Reshaping an antibody against a bacterial glyoxalase

The target is a glyoxalase from Pseudomonadota, or possibly one domain of it. The binder is an antibody Fv, numbered sequentially along each chain.

Target sequence: MIGYITLGSDDPHGAAPFYDAVFGALGGTRSHTTETLAAWDFGPLRPQVMLTVPFEGAAASGNGSMVALMAPDPETVDRVHALALNQGAADEGAPGPRGPDFYAGYFRTPDGHKMNLFAVG

Starting design: VH: QVQLQQSGSEMARPGASVKLPCKASGDSNNFFSIHWVKQRHGHGPEWIGNIFFLFEYTNYAEKFKNKVTLTVDRSSRTVYMHLSRLTSEDSAVYYCTRYIGKEGYFYWGQGTSLTVSS VL: DILMTQTPLSLPVSLGDQASISCRSSQNLLDADGNNLLEWYLQRPGQSPKLLIYKASDRASGVPDRFSGSGSGTDFTLKISRVEAEDLGIYYCFQVLRLPLTFGGGTKLEIK

Computed backbone of the complex, before any changes:
Amino acid sequence: MIGYITLGSDDPHGAAPFYDAVFGALGGTRSHTTETLAAWDFGPLRPQVMLTVPFEGAAASGNGSMVALMAPDPETVDRVHALALNQGAADEGAPGPRGPDFYAGYFRTPDGHKMNLFAVG
Amino acid sequence: QVQLQQSGSEMARPGASVKLPCKASGDSNNFFSIHWVKQRHGHGPEWIGNIFFLFEYTNYAEKFKNKVTLTVDRSSRTVYMHLSRLTSEDSAVYYCTRYIGKEGYFYWGQGTSLTVSS
Amino acid sequence: DILMTQTPLSLPVSLGDQASISCRSSQNLLDADGNNLLEWYLQRPGQSPKLLIYKASDRASGVPDRFSGSGSGTDFTLKISRVEAEDLGIYYCFQVLRLPLTFGGGTKLEIK
């Protein structure tokens, strides 16, 4: 079980409102915030997501890394993807069917992290 | 290249349960689902349900909700279809299939012929 | 649920004839990339279904070019330009866009 993941940010405090909106729509709540770290909690036994200033150098996303955010249905994928774009994300692929049992939309956060929203039902 | 390996034939008695394997091989991608299709002799195919290999999330056609359970063994890359309380109406060929998103089509196993008789 | 309607149910032909089979879906079959998620299968007597066409118009590997698929959205057609003996059997269309996955009722291609 994944306990938490970290995403690099040069300004976690300043970036937090974007993640509040997107993670909040999926049941996440901000559990901790400092000048160098912000964290979101999704309930017991679920991974936390943290933005943190890197120990060295500027924040950057890893090539080929992506956080996949599970939604309960395609309507939620559509709604949260639109919310992400409204809050400053770049569109990386509009929501829609991606095969017989996978519905997904892709975006890149203002911090440069690739994510998707997906439903499997 | 993607392969789905199924047993050739299975036999069972009425009232018993059976477990039909579908082994995925030929690639290392674990982000896929297996769909199952039933075809009785003289009838058209019908979709049973699917299971995601990585998430183990399942969907069932309403007709099969109380008949079928799908499970995954990740160590052997095998999906199992469990059929319970067998009757003669469960005698059919059962195909497992995998949608190949890069190619845009379903790849089919060769089918397992299940015979339910006393 | 997406209803798949095939016509005709039976299609008698002479060898060498052109054959045309229609499949209609109750909902649009386009995916996020603009592909029509419809497949055509041939099931010969005593055999497993064999994929002929995917994405409404793409021929599967090894399928002769006398088979062609066309259509978009909700209306789809499979054509056989010159029917050969090996083409006889039951044809199914299959929508692969949305659960539950559904087949058409079948079209039997037979001699007469």

The site centres on the target's Gly96 to Phe102 stretch, where strand residues flank a loop at Pro100 and Asp101. Beside it lie Phe118, Val120, Gly121, Met70, Pro72 and Asp73. All structures and outcomes here are computed, and none has been checked by experiment. Each round alters the parent, the best design so far.

Q: Can the heavy-chain H35D variant out-bind the parent in the prediction?

A: No, it is predicted to fall short. His35, in CDR-H1, packs against and hydrogen-bonds to the target's Asp101. The variant cannot be placed reliably, but setting one carboxylate beside another is a likely cause.

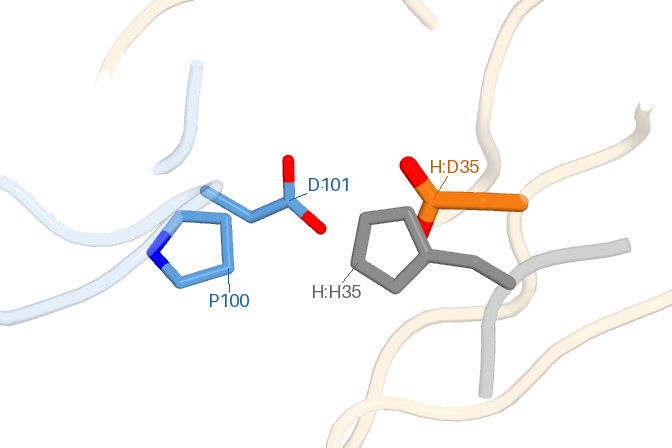
Heavy-chain H35D near Pro100 and Asp101, with the old side chain gray, the new one orange and the target's residues blue. Dashes in these pictures mark polar contacts in a single prediction; the text follows the consensus of the predictions, so the two can differ.

Q: What would you expect light-chain A32P to do to binding?

A: Probably weaken it. Ala32, in CDR-L1, rests on the target's Gly96 and Arg98 and makes a backbone hydrogen bond with its Pro97. Proline has no amide hydrogen and may disrupt that pairing, though the variant's pose is uncertain.

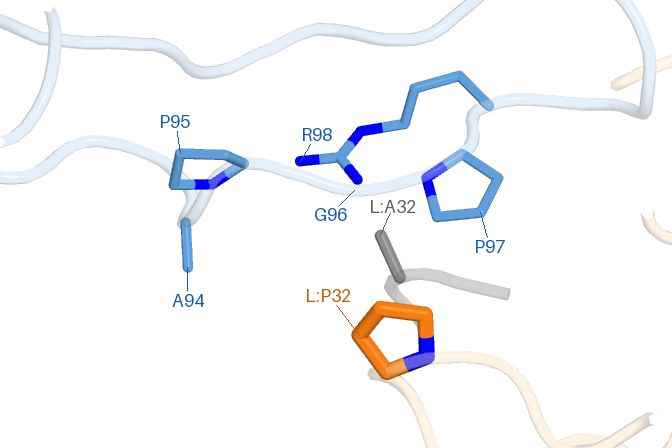
Light-chain A32P beside the target's Ala94 to Arg98.

Q: Should I prioritize light-chain L99I?

A: No, predicted binding falls. Leu99, in CDR-L3, lies against the target's Asp101. Isoleucine branches closer to the backbone and may fit awkwardly, but there is no dependable pose to confirm it.

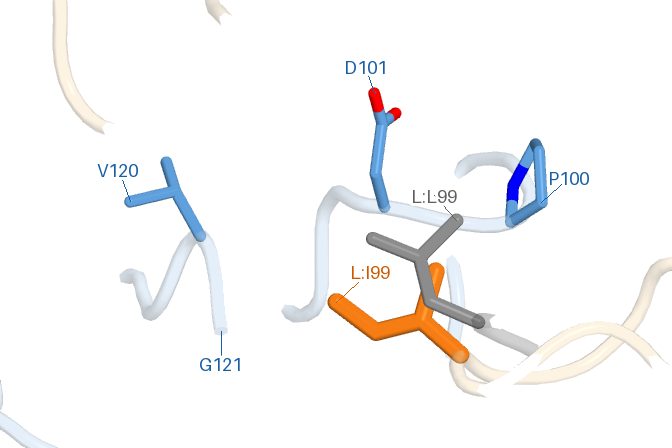
Light-chain L99I with the target's Pro100, Asp101, Val120 and Gly121.

Q: What is the net effect of light-chain D31R?

A: A net loss in predicted binding. Asp31, in CDR-L1, sits against the target's Pro97. The variant's placement is unclear, though a long, positive side chain may be unwelcome so near the target's Arg98.

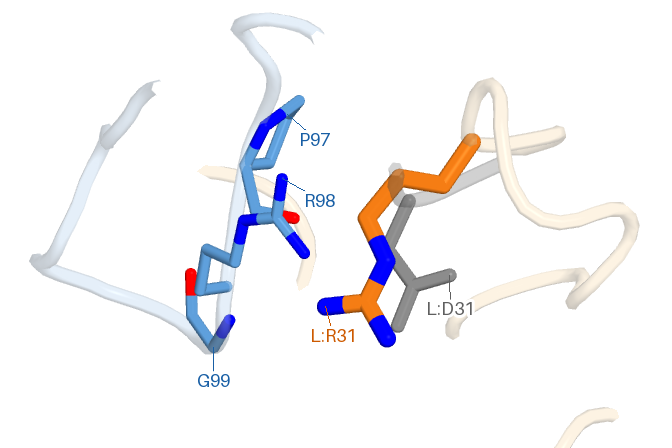
Light-chain D31R, laid onto the parent's pose, by the target's Pro97, Arg98 and Gly99.

Q: Is light-chain V96I worth pursuing?

A: Not for binding, which is predicted to stay about level. Valine and isoleucine at this CDR-L3 position both just graze the target's Gly99 and Pro100, so the extra carbon seems to have little to do.

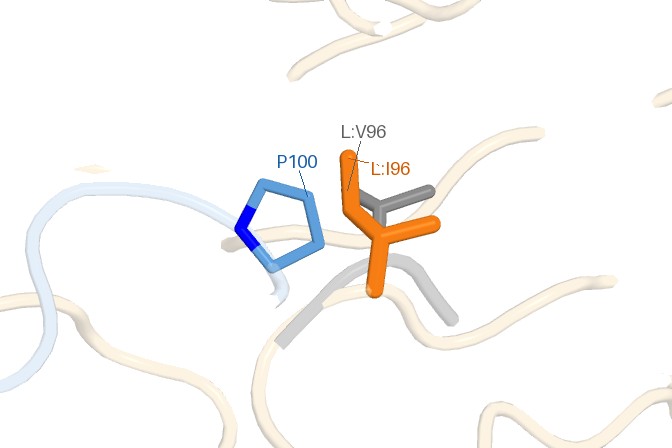
Light-chain V96I near the target's Pro100.

Q: Do heavy-chain F55R and Y99K together raise predicted binding?

A: They don't; it is roughly flat. Phe55, in CDR-H2, covers the target's Phe118 and Val120, while Tyr99, in CDR-H3, covers its Gly99 and Pro100. Both rings become flexible, positive side chains, and no trustworthy pose emerges, so the tie is weak evidence that either ring is dispensable. The starting design remains the parent.

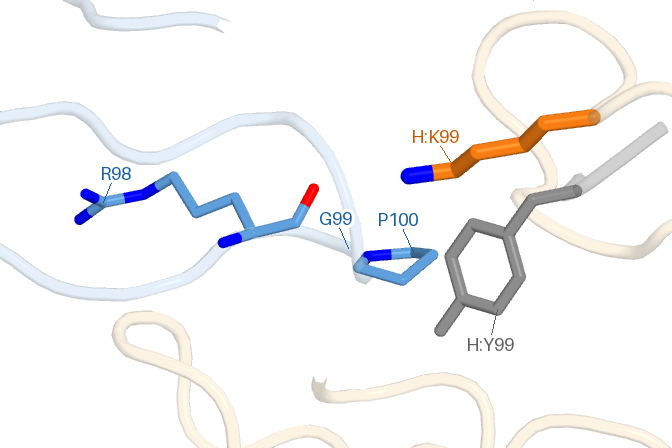
Heavy-chain Y99K with the target's Arg98, Gly99 and Pro100.

Q: Can the light-chain L99P variant out-bind the parent in the prediction?

A: Yes, predicted binding improves by a wide margin. Where leucine pressed on the target's Asp101, proline only brushes its Pro100. Heavy-chain Phe52 gains contact with the target's Phe102, while heavy-chain His35 stops packing on Asp101 and heavy-chain Asn50 loses its hydrogen bond to it.

These contacts hardly explain so large a gain. Proline may stiffen CDR-L3 or relieve crowding in a way that neither leucine nor isoleucine can. This variant becomes the parent.

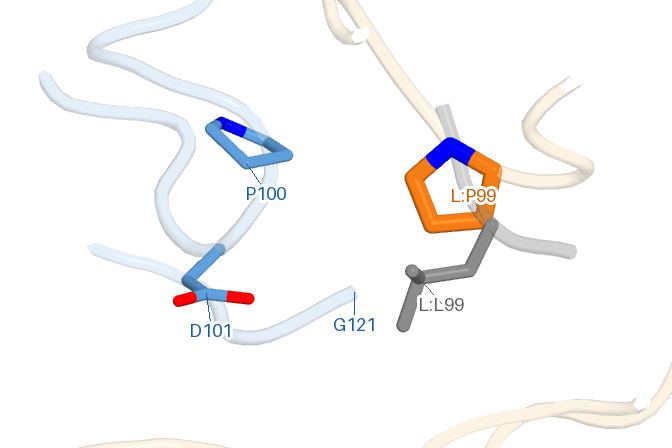
Light-chain L99P with the target's Pro100, Asp101 and Gly121.

Q: What would you expect light-chain A32W to do to binding?

A: Probably weaken it. Tryptophan keeps alanine's contacts, including the backbone bond to the target's Pro97, and also reaches the target's Gly93 and Tyr106. The added contact doesn't account for the loss; perhaps the big ring strains the fit.

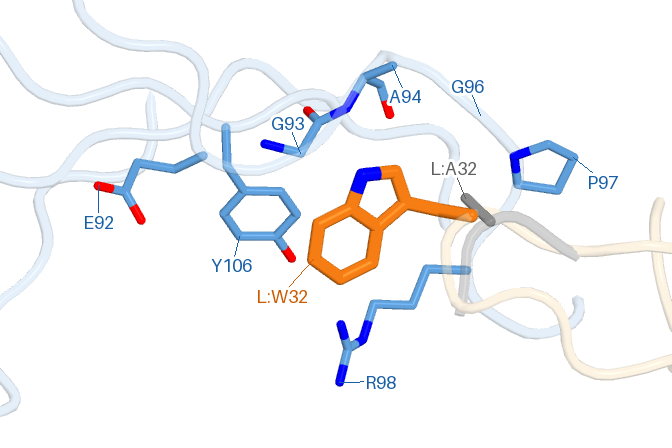
Light-chain A32W among the target's Gly93, Gly96, Pro97, Arg98 and Tyr106.

Q: Should I prioritize light-chain A32Q?

A: No, predicted binding drops. Glutamine also keeps alanine's contacts, adding hydrogen bonds to the backbone of the target's Ala94 and Pro95 and packing against Pro95. Those gains may not repay the cost of immobilizing a flexible side chain and stripping away its water.

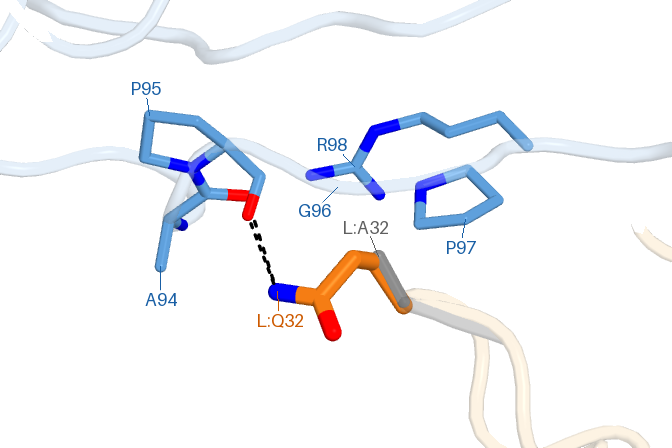
Light-chain A32Q along the target's Ala94 to Arg98.

Q: What is the net effect of heavy-chain E56D?

A: Essentially none on predicted binding. Neither acid at this CDR-H2 position makes lasting contact with the target, and the charge is the same.

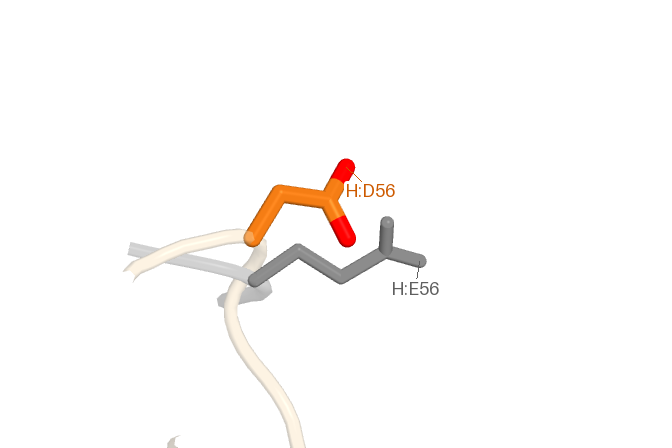
Heavy-chain E56D, with no target residue close enough to draw.

Q: Is the variant with light-chain A32P and V96S worth pursuing?

A: Not for binding, which is predicted to be about unchanged. Pro32 gives up the backbone hydrogen bond but lies against the target's Ala94, Gly96, Pro97 and Arg98. Ser96, like valine, skims the target's Gly99 and Pro100, and heavy-chain His35 now packs on Pro100.

A32P alone fared worse on the starting design, so either V96S or the inherited L99P may offset its cost. The parent stays.

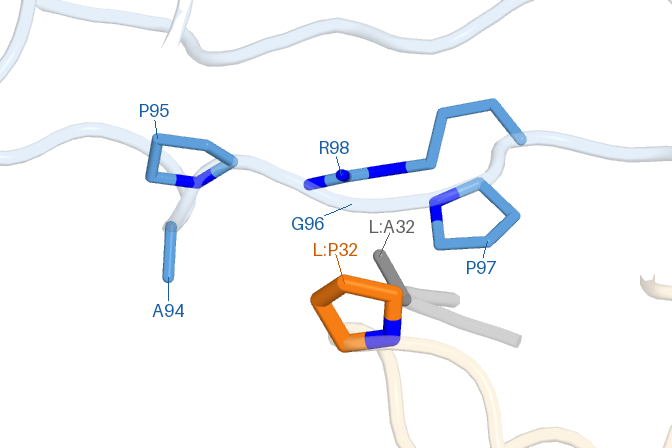
Light-chain A32P against the target's Ala94 to Arg98.

Q: Do heavy-chain F52H and light-chain V96T together raise predicted binding?

A: They do. In CDR-H2, Phe52 touches the target's Asp101, Phe102 and Val120, whereas His52 keeps only Val120. Heavy-chain Phe31 gains contact with Val120 too. Thr96 stays as marginal to the target's Gly99 and Pro100 as valine was.

A smaller, more polar ring may suit the neighbourhood of Asp101, but the credit cannot be divided. Both changes carry forward.

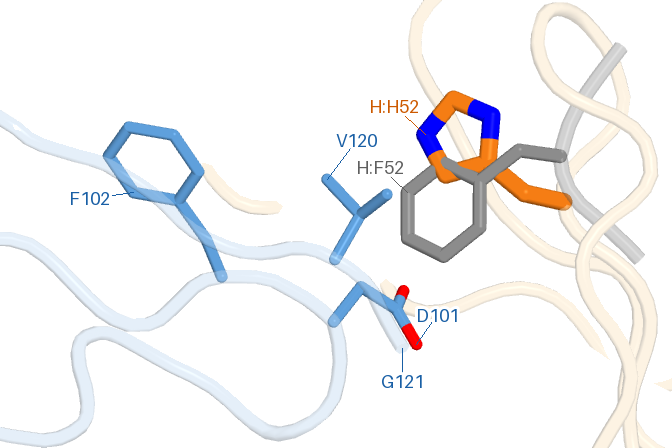
Heavy-chain F52H with the target's Asp101, Phe102, Val120 and Gly121.

Q: Can the heavy-chain F106V variant out-bind the parent in the prediction?

A: No, it is predicted to fall far short. Phe106, in CDR-H3, packs against the target's Pro100, and aromatic faces pair well with proline rings. Valine is probably too short to replace that surface, though the variant has no reliable pose.

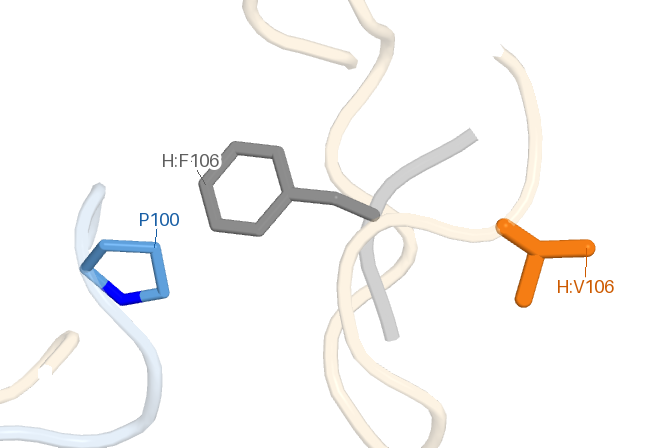
Heavy-chain F106V, laid onto the parent's pose, near the target's Pro100.

Q: What would you expect heavy-chain N50L with light-chain L97E to do to binding?

A: Probably weaken it sharply. Leu50, in CDR-H2, has as little contact with the target's Asp101 as asparagine did. Glu97, in CDR-L3, still meets the target's Pro97, but brings a charge to a nonpolar contact. Heavy-chain His35 loses its hydrogen bond to Asp101, while heavy-chain Ser33 trades packing for a hydrogen bond there. Either change, or both, could be responsible.

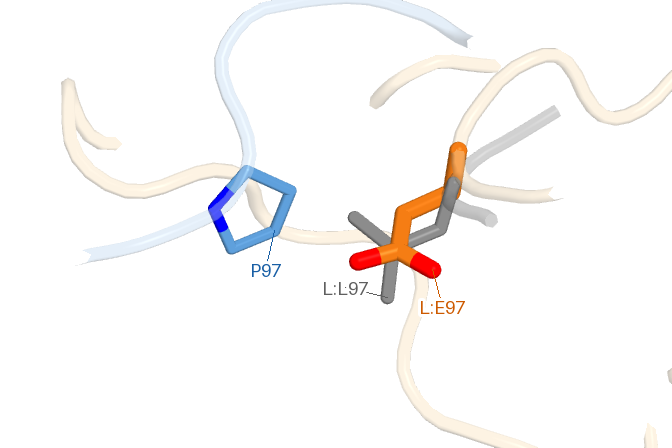
Light-chain L97E against the target's Pro97.

Q: Should I prioritize heavy-chain Y57K?

A: Yes, predicted binding rises. Tyr57, in CDR-H2, simply packs on the target's Val120. Lysine keeps that contact and adds hydrogen bonds to the backbone of the target's Pro72 and Val120, while light-chain Pro99 settles against the target's Gly121.

Lysine seems to do two jobs, with its carbon chain covering the valine and its amine reaching backbone carbonyls. This variant becomes the parent.

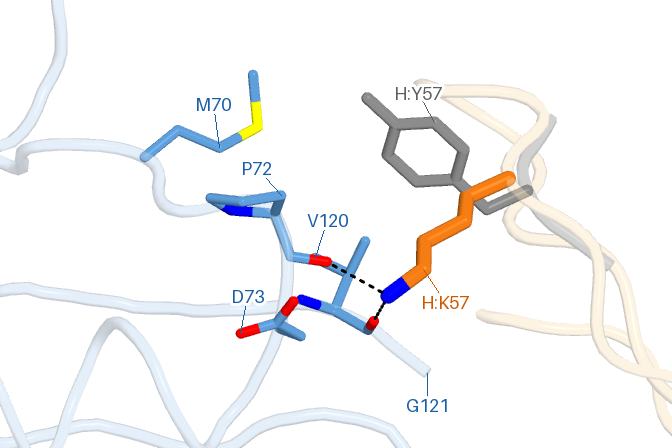
Heavy-chain Y57K among the target's Met70, Pro72, Asp73, Val120 and Gly121.

Q: What is the net effect of heavy-chain K57Y with light-chain T96V?

A: A net loss in predicted binding. Tyr57 packs on the target's Met70 and Val120 but lacks both of lysine's hydrogen bonds, and light-chain Pro99 loses contact with the target's Gly121. Val96, like threonine, only skirts the target's Gly99 and Pro100. The loss agrees with lysine's earlier benefit, although T96V may contribute. Neither reversal is kept.

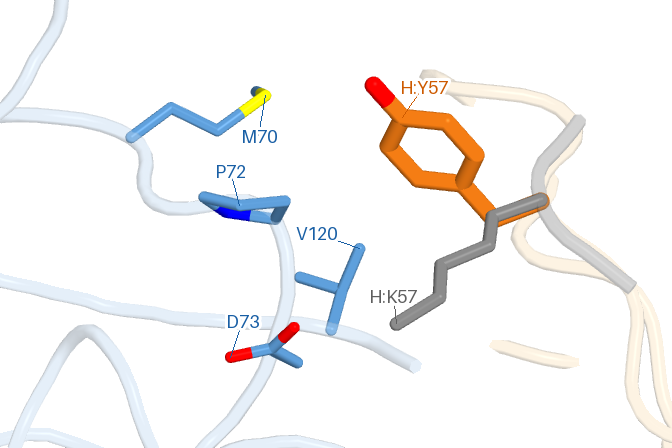
Heavy-chain K57Y with the target's Met70, Pro72, Asp73 and Val120.

The best design overall carries heavy-chain F52H and Y57K with light-chain V96T and L99P. Its modelled interface is confident, and it is predicted to bind far better than the start.

Final design: VH: QVQLQQSGSEMARPGASVKLPCKASGDSNNFFSIHWVKQRHGHGPEWIGNIHFLFEKTNYAEKFKNKVTLTVDRSSRTVYMHLSRLTSEDSAVYYCTRYIGKEGYFYWGQGTSLTVSS VL: DILMTQTPLSLPVSLGDQASISCRSSQNLLDADGNNLLEWYLQRPGQSPKLLIYKASDRASGVPDRFSGSGSGTDFTLKISRVEAEDLGIYYCFQTLRPPLTFGGGTKLEIK

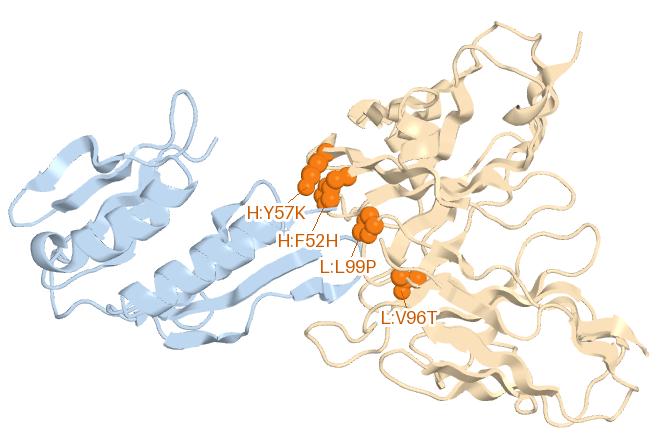
The final complex, with the target pale blue, the binder pale orange and side chains that differ from the start as orange spheres.

So what does this target want? Around its Pro100 and Asp101, the predictions favor an aromatic ring at heavy-chain 106, a hydrogen-bonding histidine at heavy-chain 35, and proline rather than leucine or isoleucine at light-chain 99. Heavy-chain Tyr99 and light-chain Leu101 supply further packing on Pro100.

At the target's Val120, they favor lysine at heavy-chain 57, which can both pack and bond to backbone, alongside the rings of heavy-chain Phe31, His52 and Phe55. His52 is supported only in combination with light-chain Thr96.

Along the target's Gly96 to Arg98, they favor a small alanine at light-chain 32 and keeping light-chain Asp31 and Leu97, with light-chain Asp33 salt-bridging Arg98, though that bridge goes untested.

The predictions argue against an acid at heavy-chain 35, a small side chain at heavy-chain 106, arginine at light-chain 31, and pairing heavy-chain N50L with light-chain L97E. They also disfavor long side chains at light-chain 32, even ones that add contacts.